Q: The target is the HSP20 family molecular chaperone IbpA from Bacillaceae, and the binder is an antibody Fv, numbered sequentially along each chain.

Target: MGSKKEPNEFEKWLEILLADPFTDYLDETIFRVDVFETEEHYIIEANLPLCTVNQIKVKCHNNTAIIQAYEQNNDYKERSVQLPFTLTDRDVRAYFENDILEVRISKDTIDKCKENVRNIRVSHEGY

Starting binder: VH: EVQLLESGGGLVQPGGSLRLSCAASGFTFSSYHMAWVRQAPGKGLEWVSLLIGGSSKTYYADSVKGRFTISRDNSKNTLFLQMNRLRVEDTAVYFCVRALDYYSREFGLWGRGTLVTVSS VL: DIQMTQSPSTLSASVGDRVTMTCRASQTIFIFLAWYQQKPGKAPKLLIYQASTLQSGIPSRFSGSGSGTEFTLTISSLQPDDVATYYCQQDLLYYTFGLGTKVEIK

A model of the two together, with the target as the first chain:
């Protein structure tokens, strides 16, 4: 077996995030969020079993993805993830299916005019 | 208008106690992360304590852990710092700070500070 | 724990000069860096957060850049109102401030 691959910058940040007491507290008290990467995207997933797609809002501000859930029991919950890079020059899409919100952040960067806050439409993935 | 007003500073002997207050107005107090930052005379800034918005989770710098307690009273929109077993090196201006936004850790709003002097 | 080193400790320049100051972290803090301005007898004021995002109400002559371990605050044209001490601060893992850069007019 060859040498073990060194972690990239995102993986290093993820190790810090997993040890972060802010993250542990929010996972326990608000709703759990998982953060990982694929070949083309950074992914934020949230398990929101008390929501329909129209009850979920996703916003991006600088390096922060903000998830707002207006649950069917009239409870409001909000959670944010501060990423180690800005979101203003990245494509961000959000999908909700099978009680899972998936926020997809493109690894490709583009030269765009900056916006302070972007509202990301949450869609059904299958439709 | 959003404001933070500290009070409760003064002169205290080593080993003594002091309670700082920070009156907050113009925002939903319970939802923001709040903190204390201090500055010794002629020195730089040092983070002291953090209280997580929407919760009662608290964190402390190693230099004050076990001696200082951060707390809040949401009915009075007031943040507190209880300082026990004070040392000469705790002498500083103590700033009340609020996060820039609900989801932020940046110190966006600062009070004017209150001076604590620990001397015999 | 993450240490923040600022340089220079004191900077003298003329009105209208472009001035830069640097902040170095002892390990990567990605973009989790803020810059504060403090005038004597006053509270610090947030200038820049997330390394390069200018806070609302701050003049556009202030800018920040960098990522990882090396960061720069730039004042494109120094004004008399900019005489102050400037602190960097990491907010990746709790909070650590640099010792400051004092900016003076010649």
């Amino acid at each position: 077996m060859g040498s073990k691959k060194e972690p990239n910058e995102f993986e290093k940040w993820l190790e810090i995030l997993l040890a972060d007491p802010f993250t542990d507290y929010l996972d326990e008290t608000i709703f759990r969020v998982d953060v990982f990467e694929t070949e083309e995207h950074y992914i934020i997933e949230a398990n929101l079993p008390l929501c329909t797609v129209n009850q979920i809002k996703v916003k991006c501000h600088n390096n922060t993805a903000i998830i707002q859930a207006y649950e069917q029991n009239n409870d409001y919950k909000e959670r944010s993830v501060q990423l180690p890079f800005t979101l203003t020059d990245r494509d961000v899409r959000a999908y909700f299916e099978n009680d899972i919100l998936e926020v997809r952040i493109s690894k490709d960067t583009i030269d765009k005019c900056k916006e302070n806050v972007r509202n990301i439409r949450v869609s059904h993935e299958g439709y | 208008e959003v404001q933070l007003l500290e009070s409760g500073g003064g002169l205290v002997q080593p080993g003594g106690s002091l309670r700082l207050s920070c009156a907050a107005s113009g925002f939903t107090f319970s939802s923001y992360h709040m903190a204390w930052v201090r500055q010794a005379p002629g020195k730089g800034l040092e983070w002291v304590s953090l209280l997580i918005g929407g919760s009662s989770k608290t964190y402390y710098a190693d230099s004050v852990k076990g001696r200082f307690t951060i707390s809040r009273d949401n009915s009075k929109n007031t943040l507190f710092l209880q300082m026990n077993r004070l040392r000469v090196e705790d002498t500083a201006v103590y700033f009340c700070v609020r996060a820039l936004d609900y989801y932020s850790r940046e110190f966006g709003l600062w009070g004017r500070g209150t001076l604590v002097t620990v001397s015999s | 724990d993450i240490q923040m080193t600022q340089s220079p400790s004191t900077l003298s320049a003329s009105v209208g000069d472009r001035v830069t100051m640097t902040c170095r972290a002892s390990q990567t803090i990605f973009i989790f860096l803020a810059w504060y301005q403090q005038k004597p007898g006053k509270a610090p004021k947030l200038l820049i957060y997330q390394a390069s995002t200018l806070q609302s109400g701050i003049p556009s002559r202030f800018s920040g850049s960098g990522s990882g371990t090396e960061f720069t605050l730039t004042i494109s044209s120094l004004q008399p109102d900019d005489v102050a001490t400037y602190y960097c601060q990491q907010d990746l893992l709790y909070y650590t401030f640099g010792l400051g850069t004092k900016v003076e007019i010649k």

A: Every structure and outcome here is computed rather than measured.

Q: What does H to Y at VH position 33, in CDR-H1, do?

A: The calculation disfavors it, so the starting design remains the reference, the best so far. Either ring rests against target F22, but VH Y103 loses contact with target S80, suggesting an indirect cost.

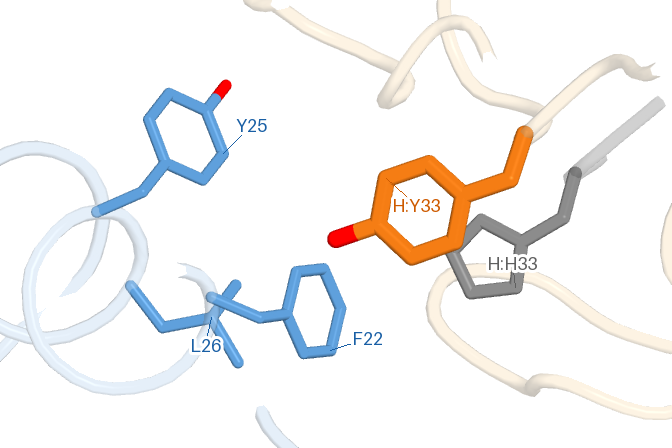
VH H to Y at position 33, with the old side chain gray, the new one orange and target F22, Y25 and L26 blue. These views use one predicted model apiece and draw its polar contacts as dashes; the text follows the consensus of the predictions, so the two can differ.

Q: What about I to F at VL position 31, in CDR-L1?

A: This swap is favored and becomes the reference. Phenylalanine keeps isoleucine's contacts with target N63, P84 and F85 and adds T86, so the ring may cover this loop better. Among other changes, VH K57 gains salt bridges to target D24 and D27, while VL Q50 loses a hydrogen bond to the backbone of target N63.

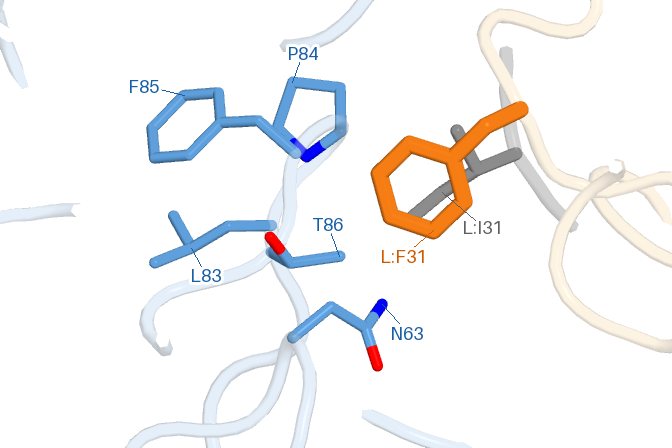
VL I to F at position 31, beside target N63, P84, F85 and T86.

Q: And L to V at VH position 50, in CDR-H2?

A: It is strongly disfavored. Leucine lies against target F22, and with valine no reliable binding arrangement is predicted. The shorter side chain may fail to reach that ring.

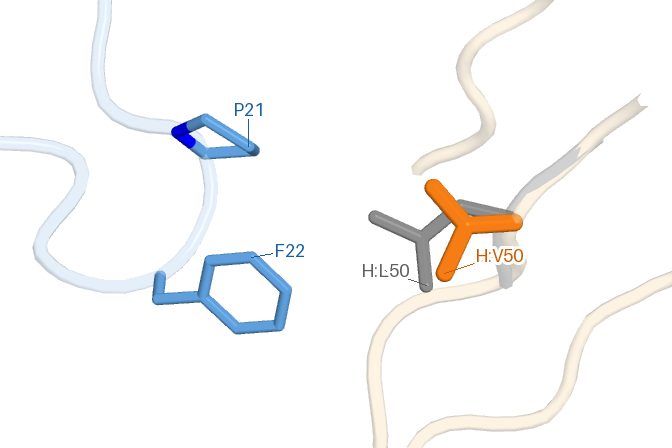
VH L to V at position 50, overlaid on the reference pose near target P21 and F22.

Q: How does F to L at VL position 32, in CDR-L1, fare?

A: The calculation strongly disfavors it. Phenylalanine contacts target L83 and P84, whereas the leucine variant cannot be placed with confidence. Hydrophobicity alone seems insufficient without the broad ring.

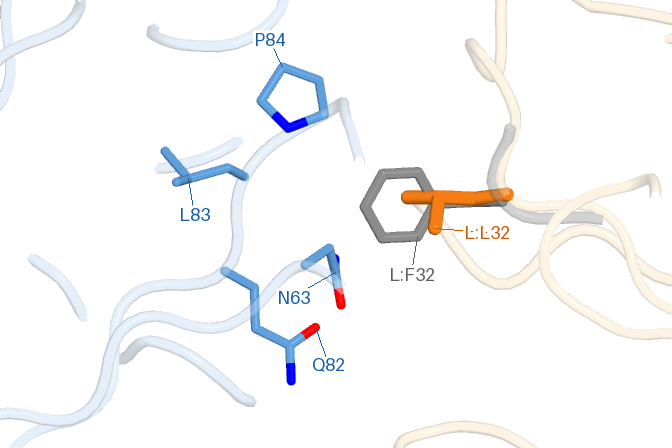
VL F to L at position 32, overlaid on the reference pose near target L83 and P84.

Q: This round has Y to K at VH position 103, in CDR-H3. What happens?

A: The calculation is about indifferent, and the reference stays. Tyrosine touches target I66 and S80 and makes a backbone hydrogen bond to Q82. In a shifted pose, lysine instead touches target L26 and forms a salt bridge with E78. Contacts with target Y25 grow while the VH K57 salt bridges disappear, so gains and losses may cancel.

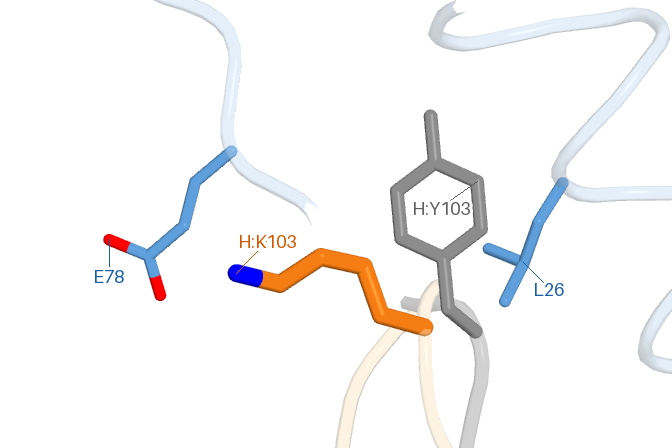
VH Y to K at position 103, near target L26 and E78, with the old binder overlaid on the new pose.

Q: What comes of F to Y at VL position 30, in CDR-L1?

A: It is roughly neutral, so phenylalanine stays. Both rings contact target E9, W13 and P84. Tyrosine adds a hydrogen bond to E9, but the pose shifts, again trading the VH K57 salt bridges for contacts with target Y25, with no clear net benefit.

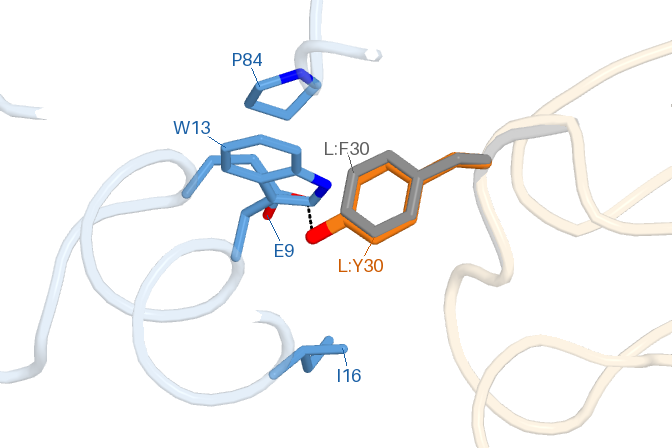
VL F to Y at position 30, near target E9, W13 and P84, with the old binder overlaid on the new pose.

Q: And Y to Q at VL position 94, in CDR-L3?

A: That is strongly disfavored. Tyrosine sits against target P21, and glutamine leaves the predicted complex uncertain. Aromatic faces pair well with proline, which a flexible amide probably cannot match.

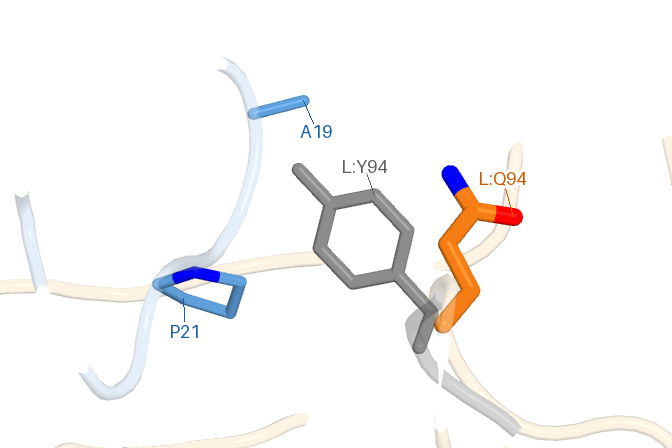
VL Y to Q at position 94, overlaid on the reference pose near target A19 and P21.

Q: What about Y to D at VL position 95, in the same loop?

A: The calculation disfavors it heavily. Tyrosine contacts target F22, while aspartate yields no dependable pose. A short, charged side chain is plausibly a poor neighbor for that nonpolar ring.

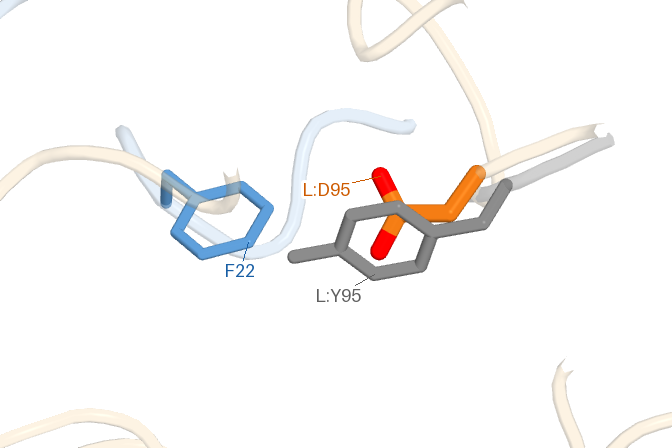
VL Y to D at position 95, overlaid on the reference pose near target F22.

Q: How does R to Q at VH position 105, in CDR-H3, turn out?

A: It is disfavored by a wide margin. Arginine forms a salt bridge with target D20, lies against F22 and hydrogen-bonds to Q82. With glutamine the placement is unreliable, perhaps because both charge and reach are lost.

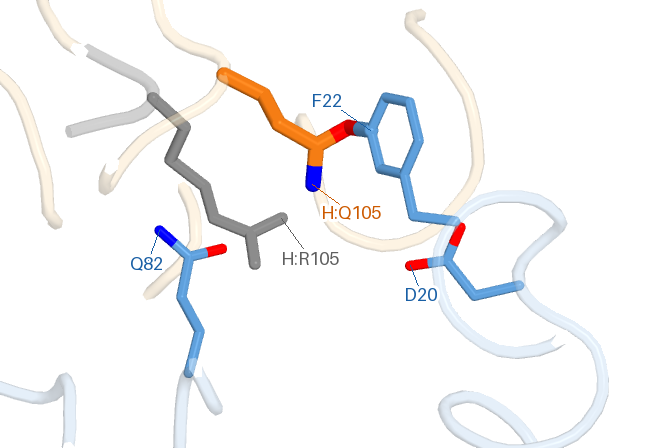
VH R to Q at position 105, with target D20, F22 and Q82.

Q: What does Y to G at VL position 95 give?

A: It is strongly disfavored. Glycine removes the side chain that meets target F22, and no trustworthy pose emerges. Since glycine is uncharged, the missing ring may be the problem it shares with aspartate.

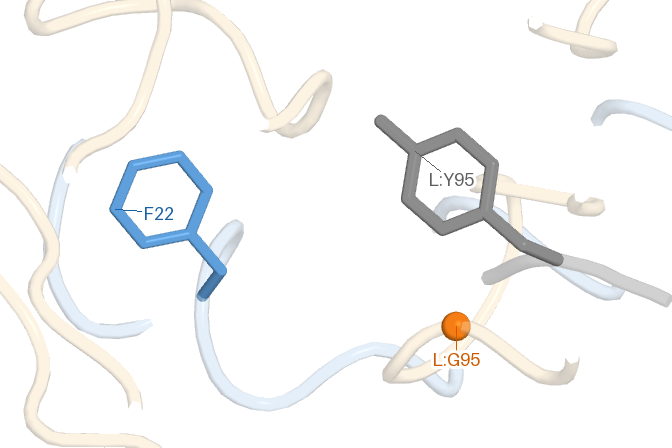
VL Y to G at position 95, with target F22.

Q: And G to N at VH position 54, in CDR-H2?

A: The calculation favors it, and it joins VL F31 in the reference. Glycine has no consistent target contact, whereas asparagine makes a backbone hydrogen bond to target Y25. The pose shifts, bringing VH H33, I52 and S55 against Y25 while the VH K57 salt bridges go. Similar shifts accompany the neutral swaps, so the extra engagement of Y25 by VH N54 and S55 may make the difference.

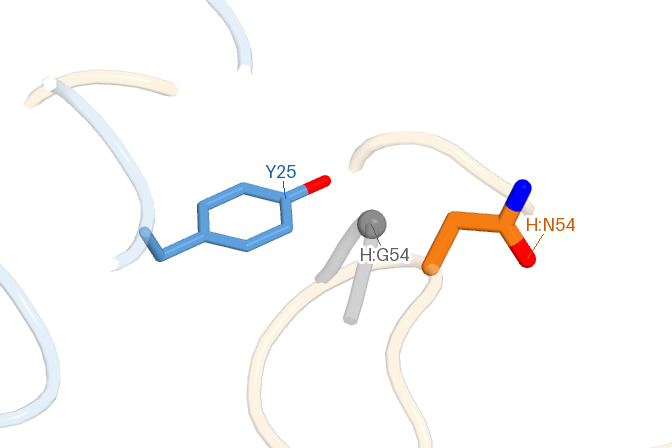
VH G to N at position 54, near target Y25, with the old binder overlaid on the new pose.

Q: What happens with Y to H at VL position 95?

A: This is strongly disfavored. Histidine only grazes target F22, where tyrosine makes steady contact, and new contacts from VH Y103 to target L26 and I30 do not compensate. A smaller, more polar ring apparently falls short.

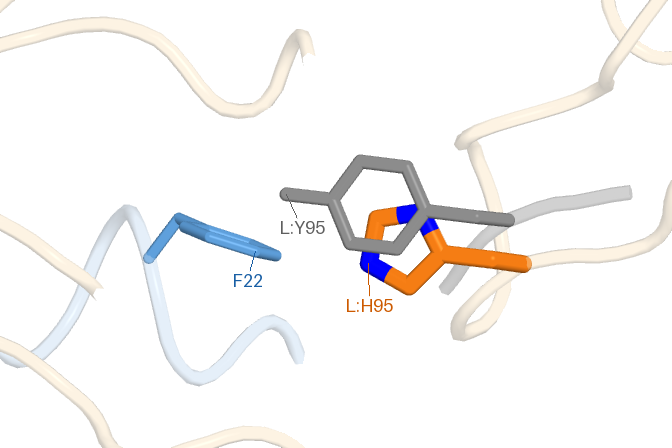
VL Y to H at position 95, with target F22.

Q: This round has F to A at VL position 30. How does it compare?

A: The calculation strongly disfavors it. In the current reference, phenylalanine spans target K12, W13 and P84, but alanine keeps only W13, which VL F32 and L92 now also touch. With tyrosine tolerated, this position seems to need a large side chain bridging the target's helix and loop.

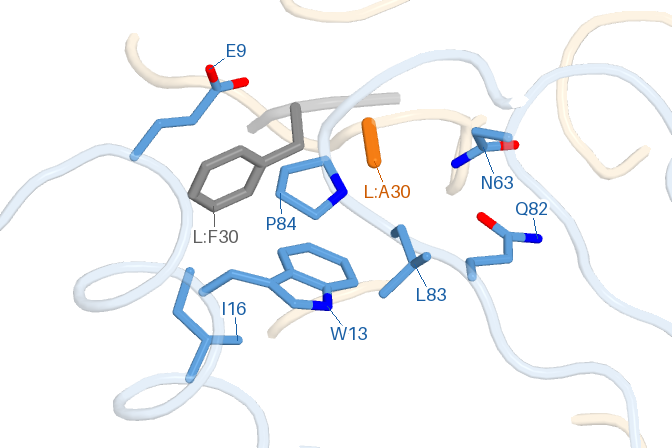
VL F to A at position 30, with target E9, W13, I16 and P84.

Q: What about I to G at VH position 52, in CDR-H2?

A: It is heavily disfavored. Isoleucine touches target F22 and Y25, and with glycine the prediction finds no convincing arrangement. Losing nonpolar bulk against those rings is a likely cause, and a looser loop may contribute.

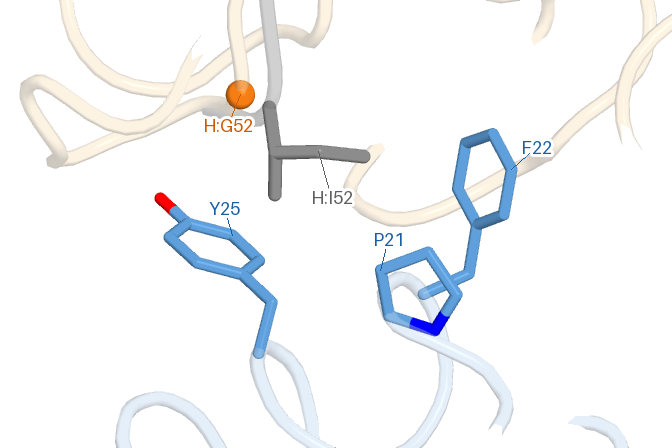
VH I to G at position 52, overlaid on the reference pose near target P21, F22 and Y25.

Q: And S to P at VH position 55, also in CDR-H2?

A: That swap is strongly disfavored. Serine's contact with target Y25 vanishes, as does the backbone hydrogen bond between VH N54 and that residue. Proline restricts the backbone and may distort this loop.

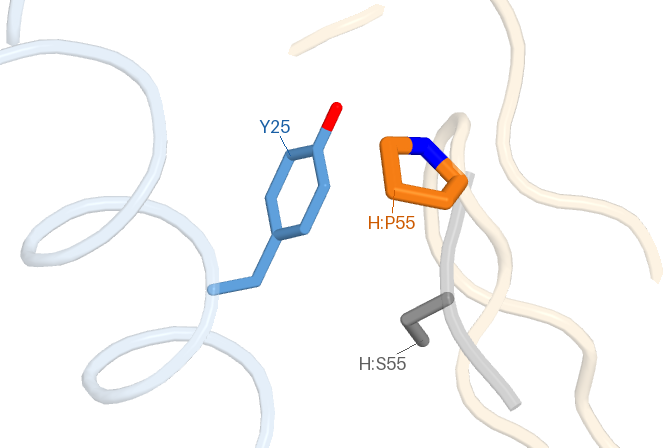
VH S to P at position 55, with target Y25.

Q: How does L to K at VH position 100, in CDR-H3, fare?

A: It is favored by the calculation and becomes the reference. Neither residue contacts the target consistently. VH Y103 gains contact with target I30, but the contacts do not clearly explain the result.

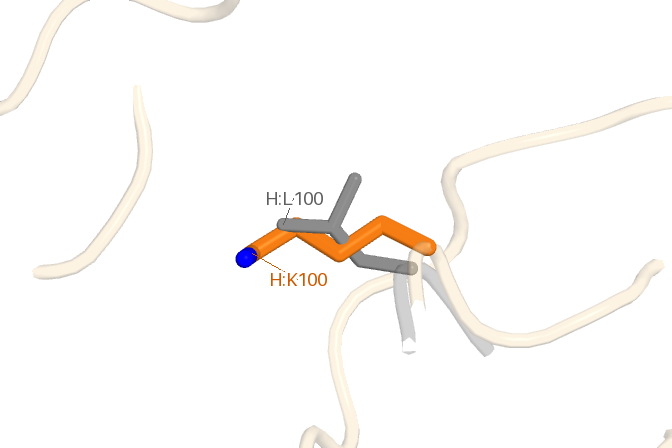
VH L to K at position 100, with no target residue near enough to draw.

Q: Which design is best overall?

A: The one carrying VL F31, VH N54 and VH K100, which the calculation strongly favors over the start.

Final binder: VH: EVQLLESGGGLVQPGGSLRLSCAASGFTFSSYHMAWVRQAPGKGLEWVSLLIGNSSKTYYADSVKGRFTISRDNSKNTLFLQMNRLRVEDTAVYFCVRAKDYYSREFGLWGRGTLVTVSS VL: DIQMTQSPSTLSASVGDRVTMTCRASQTIFFFLAWYQQKPGKAPKLLIYQASTLQSGIPSRFSGSGSGTEFTLTISSLQPDDVATYYCQQDLLYYTFGLGTKVEIK

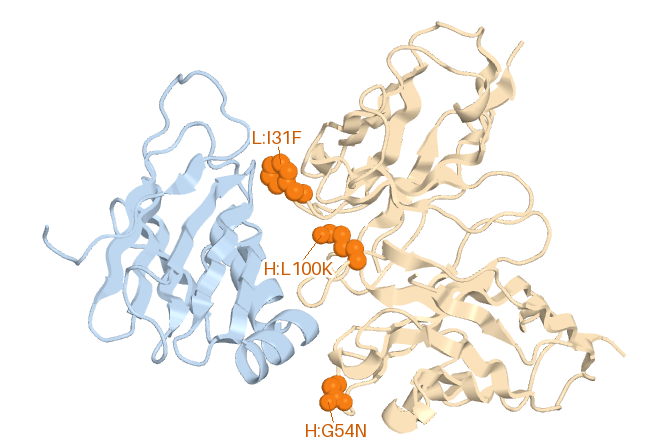
The final complex, with the target pale blue, the binder pale orange and the changed side chains as orange spheres.

Q: What does this target want from a binder?

A: The predictions favor surrounding target F22 with sizable aliphatic side chains at VH L50 and I52, tyrosine at VL 95, histidine rather than tyrosine at VH 33, and arginine at VH 105, which also pairs with target D20. At target Y25, they favor VH N54 and S55, with the backbone hydrogen bond intact.

They also favor aromatic rings at VL 30, 31 and 32, covering target W13 and the stretch from Q82 to T86. Tyrosine is preferred to glutamine at VL 94, and lysine to leucine at VH 100, although neither position makes steady contact in the final complex. VH 103 tolerates tyrosine or lysine.

The predictions argue against shrinking the nonpolar contact residues, replacing the VL rings with smaller or more polar groups, neutralizing VH R105 with glutamine, and putting proline at VH 55.